# Shaping a minibinder for a PA domain-containing protein

The target is a PA domain-containing protein from Episquamata.

Target sequence: MFLVLQVQAGRAFIRAVHSHDSPSLDFRALPALFGPLLPTEGLTGSLVEASPANACLPIEGPPNASSAFIVLIRRYNCSFTTKVLHAQQAGFHAAIIYNVDSQTLVSMVREPDTVHHIRIPAVFTTDVASRILKRLHGKGRQTTDPWGSGGGRENG

Starting binder: QLLASYSMRDIVDQIKKFAKYLISLYKDKKKKKDKKDKKDDKDEEKKIRKFLKFLKDLIKDLLKDFPKYLSNDEIKELKDVLKEIKDELAKQ

This is the structural model for those sequences.
């Protein structure tokens, strides 16, 4: 299974592709308002769940450097730009940030007073989409974000 | 910041399409079992059966964990698809 991040007719979506001859599953997404645009042909890669899940600290890199990986990141606890910066620094080709306990999509904007050169595309998706993507990836029970104690939330 | 709430309609419709596709393919591979079968056909049948079990478990999870996002029609449609998958898997 692989993912394609794509924009068609001004709409971004995440396409989960099982095989050439099967239906795909498409999930609506919003691209970040910072960083590069998605390529016109879309961006293809294998899914990796961030560790730690919220990417508010540096995350583990992809399994190899020879193919493209897209990292799935949990919302909250730090800014969106911090999460995407950590994905970039770890060597991922794109980031998907998902909402928690909500089907609302958020437009990700750069934090004021920050100067970060984000060079990878990022998209935002829903809680349900993230659950389906995780199951399609075949990862069973993953330890959730170790920062998931019920403290205050930042927007990112 | 732009906030938008998205309905589950598109996801439910895609799951239904995927389930119907897999059930049709599974029935075709079971029918070819009566011919001199090839090893690749048996391997494909096992893969299709695994994906049907995956869809069964996914639909159960959606109905359990996310009913608040599903309309009554969407719940009924998912339950109908779940029953169809279970019935097909039981025809061993």
């Amino acid at each position: 299974m692989f993912l394609v991040l794509q924009v068609q007719a001004g709409r971004a979506f995440i396409r989960a592709v099982h095989s050439h001859d099967s239906p795909s599953l498409d999930f609506r997404a919003l691209p970040a308002l910072f960083g590069p645009l998605l390529p016109t042909e879309g961006l293809t890669g294998s899914l990796v769940e961030a560790s730690p899940a919220n990417a508010c600290l540096p995350i583990e890199g992809p399994p190899n450097a020879s193919s493209a990986f897209i990292v799935l990141i949990r919302r909250y606890n730090c800014s969106f730009t911090t999460k995407v910066l950590h994905a970039q620094q770890a060597g991922f080709h794109a980031a998907i940030i998902y909402n928690v306990d909500s089907q609302t999509l958020v437009s990700m904007v750069r934090e004021p007073d920050t100067v970060h050169h984000i060079r990878i595309p990022a998209v935002f998706t829903t809680d349900v989409a993230s659950r389906i993507l995780k199951r399609l990836h075949g990862k069973g029970r993953q330890t959730t974000d170790p920062w998931g104690s019920g403290g205050g939330r930042e927007n990112g | 910041q732009l906030l938008a709430s998205y309905s589950m309609r598109d996801i439910v419709d895609q799951i239904k399409k995927f389930a119907k596709y897999l059930i049709s393919l599974y029935k075709d591979k079971k029918k070819k079992k009566d011919k001199k079968d090839k090893k690749d056909d048996k391997d494909e049948e096992k893969k299709i059966r695994k994906f049907l079990k995956f869809l069964k478990d996914l639909i159960k999870d959606l109905l359990k964990d996310f009913p608040k996002y599903l309309s009554n029609d969407e719940i009924k449609e998912l339950k109908d698809v779940l029953k169809e998958i279970k019935d097909e898997l039981a025809k061993q």

However plausible they seem, the structures and binding effects here are computed predictions, not measurements.

## The binder's N-terminal region and position 51

Would Ala4Val with Phe51Leu strengthen the binder's grip? No, predicted binding stays roughly where it was. Position 4 hydrogen-bonds to target Leu105 through the backbone, which valine does as readily as alanine. In helix 2, leucine takes over phenylalanine's contact with target His18. The starting design remains the running best.

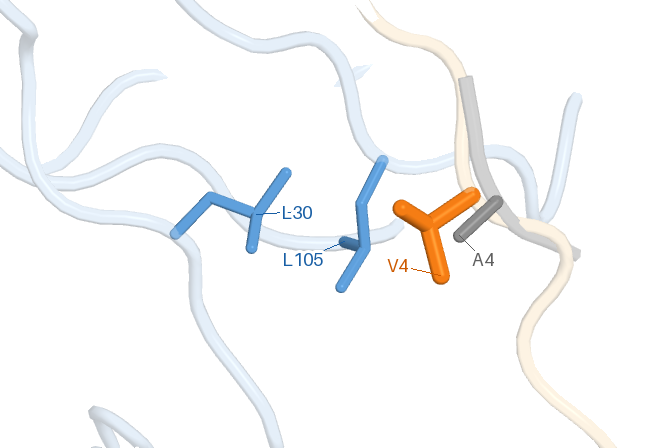
Ala4Val near target Leu30 and Leu105, with the old side chain gray, the new one orange and target residues blue. Only one of the repeated predictions is pictured each time, with dashes for its possible hydrogen bonds; some don't hold up in repeat predictions, and the text doesn't count them.

Is the variant with Asp10Tyr, Gln14Arg and Phe51Arg predicted to bind more strongly? No, it appears weaker and is dropped. Tyr10 gains contact with target Asp26, and Arg51 still meets target His18. Arg14 forms a salt bridge with target Asp26 and bonds to the Ser24 backbone, but gives up glutamine's packing on Leu25 and Asp26 and its bond to the Asp26 backbone. The new interactions may not repay that lost fit.

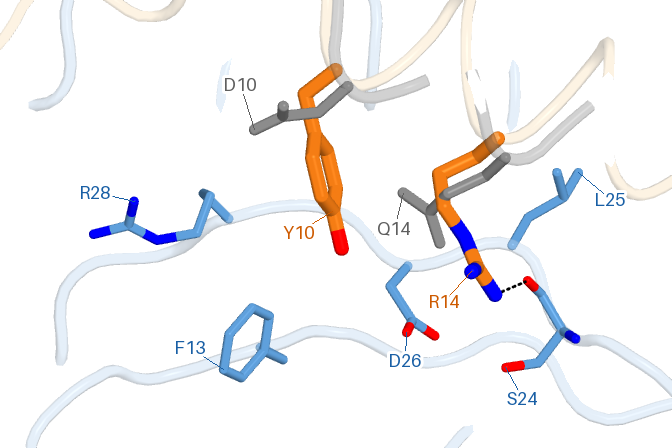
Gln14Arg and Asp10Tyr beside target Ser24, Leu25 and Asp26.

Is the variant with Leu3Ser and Ala4Gly worse at binding than the running best? No, it is modelled as equivalent, and is not kept. Leu3 lies against target Thr104 and Val106, whereas serine only grazes the surface, so that packing seems dispensable. Glycine preserves the backbone bond to target Leu105.

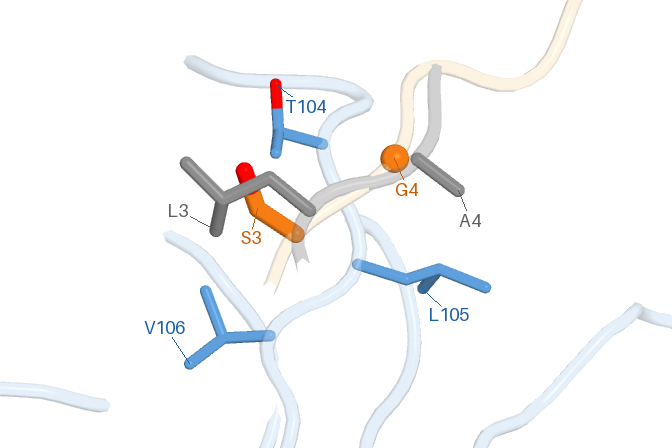
Leu3Ser and Ala4Gly beside target Thr104, Leu105 and Val106.

## Binder helix 2 against the target helix

Would Phe54Thr with Phe66Tyr be a step backward? No, it is a large predicted step forward, and becomes the running best. Phe54 rests on target Arg135 and Leu136, while the smaller threonine hardly reaches Arg135. Tyr66 keeps the ring's contacts with target Val128 and Arg131, adding packing and a hydrogen bond at Asp127. This variant alone cannot tell us which substitution matters.

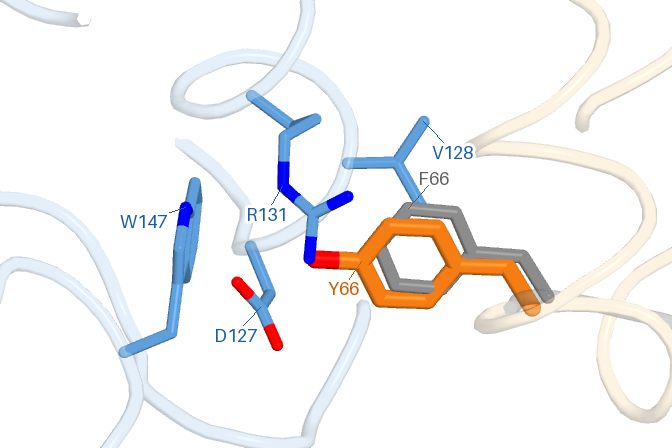
Phe66Tyr among target Asp127, Val128 and Arg131.

If the reversal Tyr66Phe went in, would the complex be more or less stable? About equally stable, by prediction. The hydrogen bond to target Asp127 goes, as does binder Asp61's salt bridge to target Arg131, but the ring stays seated. This points to Phe54Thr as the main source of the earlier gain, although the contacts do not explain why. The running best keeps Tyr66.

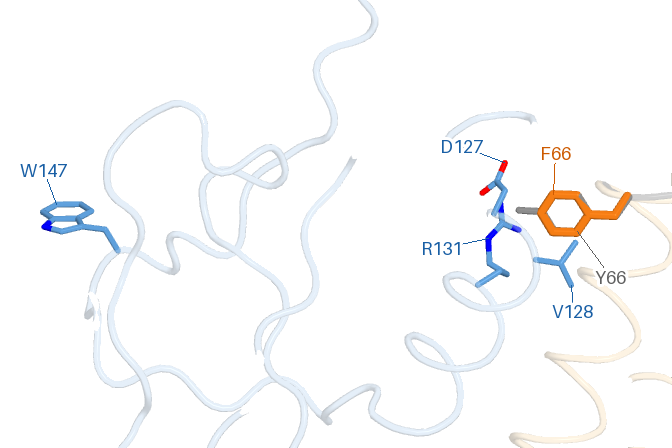
Tyr66Phe among target Asp127, Val128 and Arg131.

## The binder's aromatic side chains

Does Phe18Gln damage binding? It does; predicted binding suffers, so Phe18 stays. Its ring lies against target His18 and Leu25, and glutamine trades both for a hydrogen bond to the target's Pro23 backbone. As the only substitution, it suggests that nonpolar packing is worth more here than a polar link.

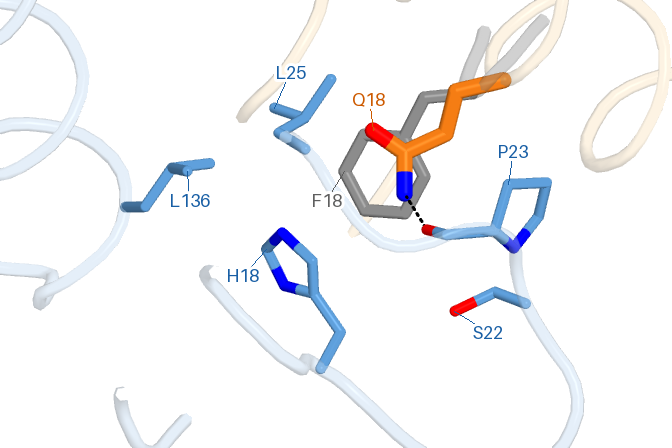
Phe18Gln near target His18, Pro23 and Leu25.

Would Gln14Arg, Phe18Tyr and Tyr66Val together tighten the grip? No, the modelled grip is far weaker, and none is kept. Arg14 again exchanges a backbone bond for a salt bridge at target Asp26, while Tyr18 retains the ring's contacts and adds target Met1. Val66 holds only target Val128, and binder Asp61 and Asp65 lose their bridges to target Arg131. The ring at 66 may help position that arginine.

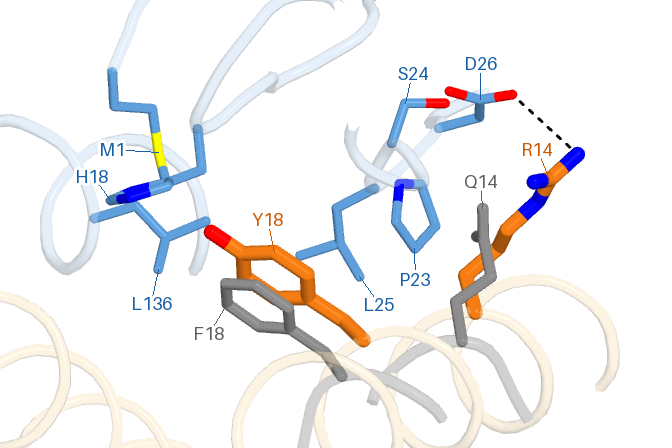
Phe18Tyr and Gln14Arg near target Met1, His18, Leu25 and Asp26.

Is the variant with Met8Trp, Asp61Glu and Tyr66Arg predicted to bind more strongly? No, it appears far weaker and is discarded. In the running best, Met8 and Tyr66 cover target Val128, and Asp61 pairs with target Arg131 and Arg135. The variant cannot be placed reliably on the target, so crowding by tryptophan or repulsion between arginines can only be guesses.

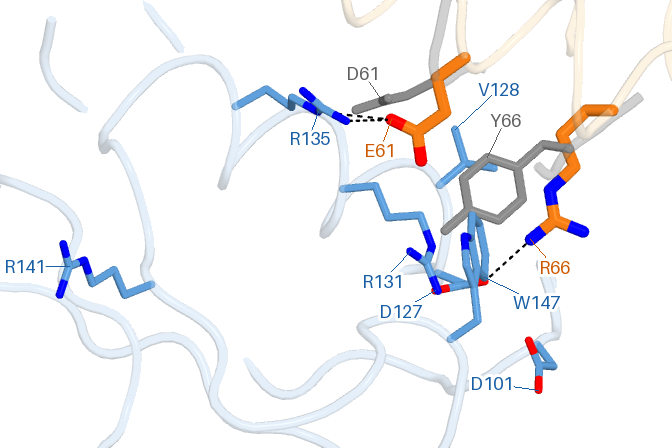
Tyr66Arg and Asp61Glu with target Asp127, Arg131 and Arg135.

Does the variant with Ala4Phe, Ser5Ile and Phe18Tyr bind worse than the running best? Yes, it is computed to be worse, and we leave it. Phe4 keeps its backbone bond and adds target Leu30, while position 5 remains marginal. Tyr18 holds target Leu25 but shifts from His18 to Pro23. Its hydroxyl may suit this patch poorly, though the other substitutions could share the blame.

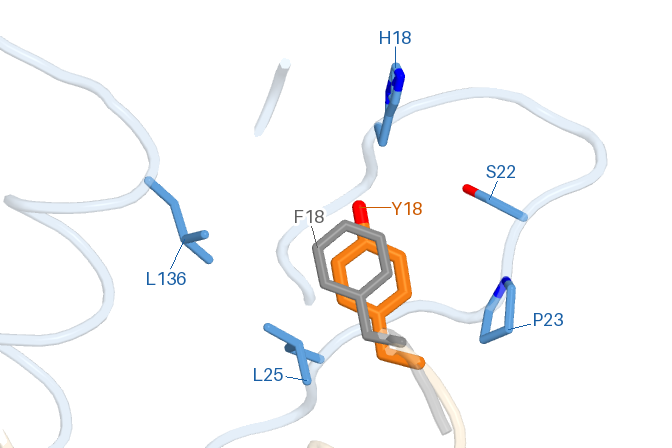
Phe18Tyr near target His18, Pro23 and Leu25.

Would Tyr21Trp set the binder back? No, predicted binding improves, giving a new running best. Tyrosine leans on target Ser22 and Pro23; tryptophan keeps both and extends to His18 and Asp21. The gain belongs to this one substitution, probably because the broader ring covers more of the target loop.

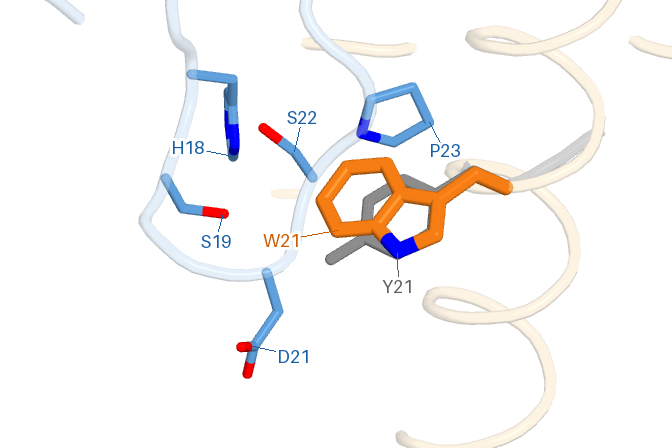
Tyr21Trp against target His18, Asp21, Ser22 and Pro23.

## The face of helix 2 and the binder's N-terminus

With Ala4Asp and Phe51Leu, would the complex be more or less stable? Its expected stability is about the same, so neither is adopted. Asp4 loses the backbone bond to target Leu105. Leu51 keeps target His18 but lets go of Met1 and Leu136. Apparently these lost contacts contribute little.

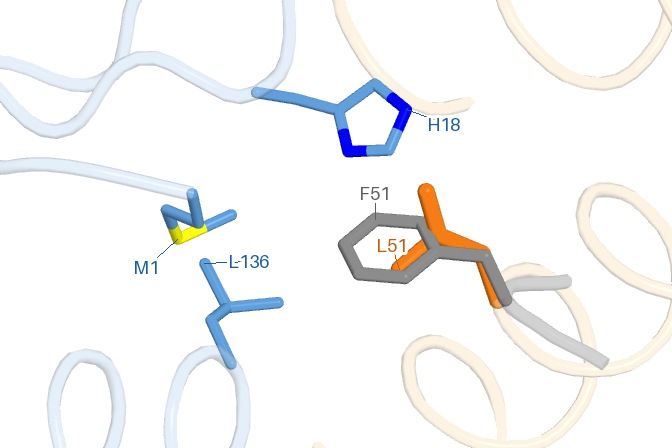
Phe51Leu near target Met1, His18 and Leu136.

Do Gln1His and Leu58Arg harm binding? They do; predicted binding suffers greatly, and both are rejected. His1 loses a backbone bond to target Ser107. Leu58 nestles against target Ile132, Arg135 and Leu136, but with arginine the binder docks differently, and Arg58 meets target Leu33, Phe34 and Gly35. A charge probably fits badly in the original, largely nonpolar seat.

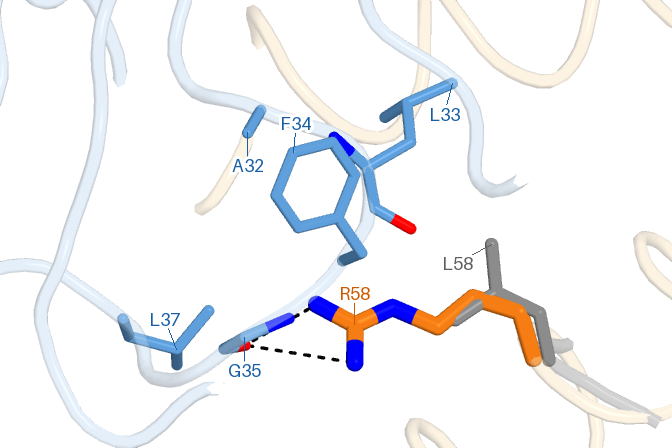
Leu58Arg near target Leu33, Phe34 and Gly35, with the old binder laid onto the new pose.

Would Asp57Glu, Asp61Ser and Tyr66Leu strengthen the hold? No, the computed hold weakens, and the running best stands. Position 57 skims target Arg135 either way, while Ser61 replaces a salt bridge to it with a hydrogen bond. Leu66 retains only packing on target Arg131, whose bridge to binder Asp65 disappears. Lost charge pairing, the lost ring, or both could be responsible.

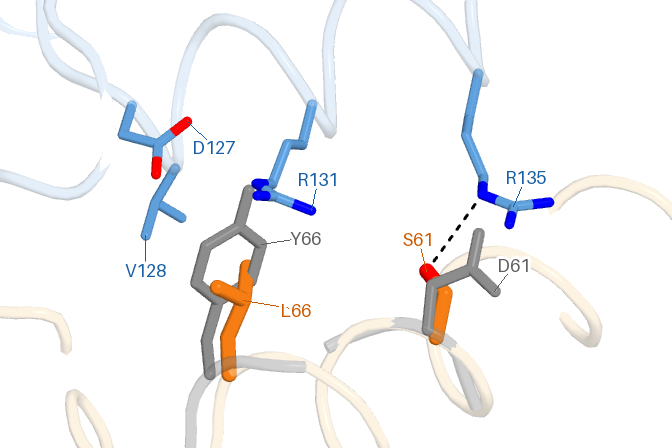
Tyr66Leu and Asp61Ser beside target Asp127, Val128, Arg131 and Arg135.

## Along helix 1

Is the variant with Ser5Arg, Tyr6Lys and Val81Met predicted to bind more strongly? No, it appears comparable and is set aside. Ser5's faint contacts vanish, as does Tyr6's packing on target Arg28 and Thr126, which suggests that neither is essential. Position 81, in helix 3, stays clear of the target.

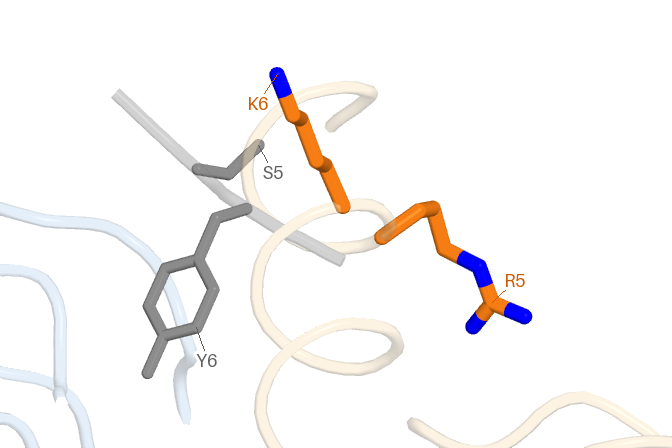
Tyr6Lys and Ser5Arg, with the old binder laid onto the new pose and no target residue near enough to draw.

Is the variant with Ser7Tyr, Leu25Lys and Leu58Ile a poorer binder than the running best? No, it is predicted to be better, and all three carry forward. Neither Ser7 nor binder Leu25 has a lasting target contact. Tyr7 now fits against target Arg28, Thr126 and Val128, hydrogen-bonding to Thr125, Thr126 and the Arg28 backbone, as binder Tyr6 leaves that patch. Lys25 pairs with target Asp21, and Ile58 preserves leucine's contacts. The new interactions plausibly explain the gain, but no substitution is tested alone.

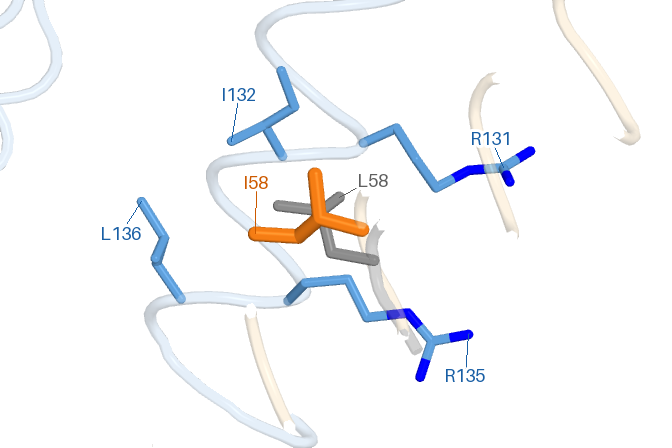
Leu58Ile against target Ile132, Arg135 and Leu136.

Would Ala4Asp, Ile11Val and Glu74Thr be a step backward? No, the prediction is more like standing still, and none is retained. Asp4 keeps contact with target Gln103, Val11 withdraws from target Phe27, and position 74 remains outside the interface. Binder Lys68 and Tyr69 also lose polar links to target Asp101, with no evident net cost.

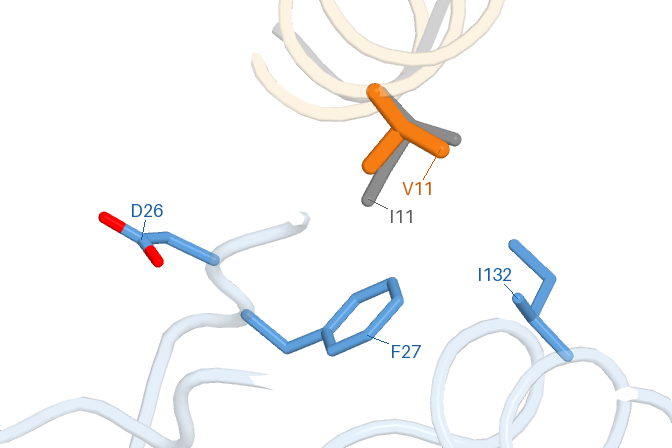
Ile11Val near target Asp26, Phe27 and Ile132.

If Arg9Lys and Ile11Val went in, would the complex gain or lose stability? It is modelled as about equally stable, leaving the running best unchanged. Position 9 makes no consistent contact in either form. This time Val11 still reaches target Phe27, so a slightly smaller nonpolar side chain seems adequate.

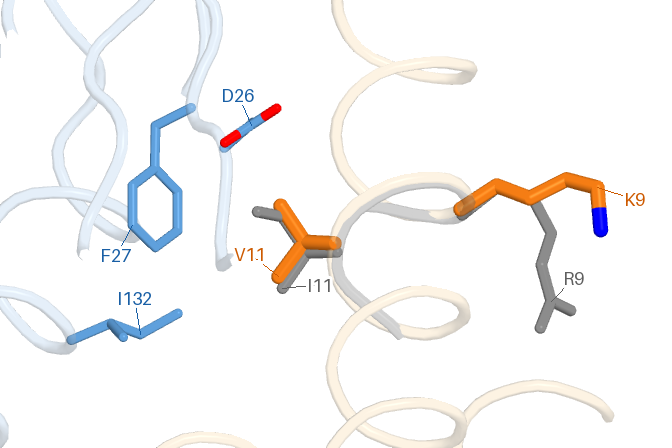
Ile11Val and Arg9Lys with target Asp26, Phe27 and Ile132.

## The interface as a whole

The best design carries Ser7Tyr, Tyr21Trp, Leu25Lys, Phe54Thr, Leu58Ile and Phe66Tyr. It is predicted to bind far better than the start, with a confidently modelled interface.

Final binder: QLLASYYMRDIVDQIKKFAKWLISKYKDKKKKKDKKDKKDDKDEEKKIRKFLKTLKDIIKDLLKDYPKYLSNDEIKELKDVLKEIKDELAKQ

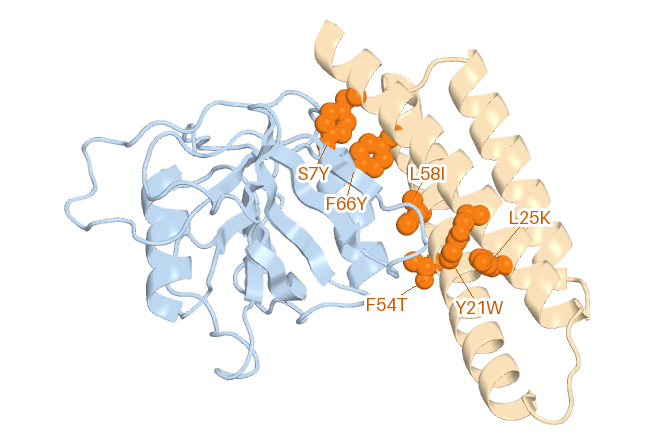
The final complex, with the target pale blue, the binder pale orange and the substituted side chains as orange spheres.

So what does this target want? Around its stretch from His18 to Leu25, the predictions favor broad rings: phenylalanine at binder position 18 and tryptophan at 21. They also support Tyr7 near target Thr126 and Lys25 opposite target Asp21, though only as part of a combined change.

Against the target helix, they favor threonine over bulky phenylalanine at binder position 54, leucine or isoleucine at 58, and tyrosine or phenylalanine at 66, with aspartates at 61 and 65 facing the target's arginines. Binder positions 3, 4 and 6 seem forgiving, and smaller nonpolar side chains serve at 11 and 51.

The clearest substitution to avoid is glutamine at binder position 18. Tyrosine there, arginine at 14 or 58, and nonaromatic residues at 66 all occur in variants with weaker predicted binding, although always alongside other substitutions.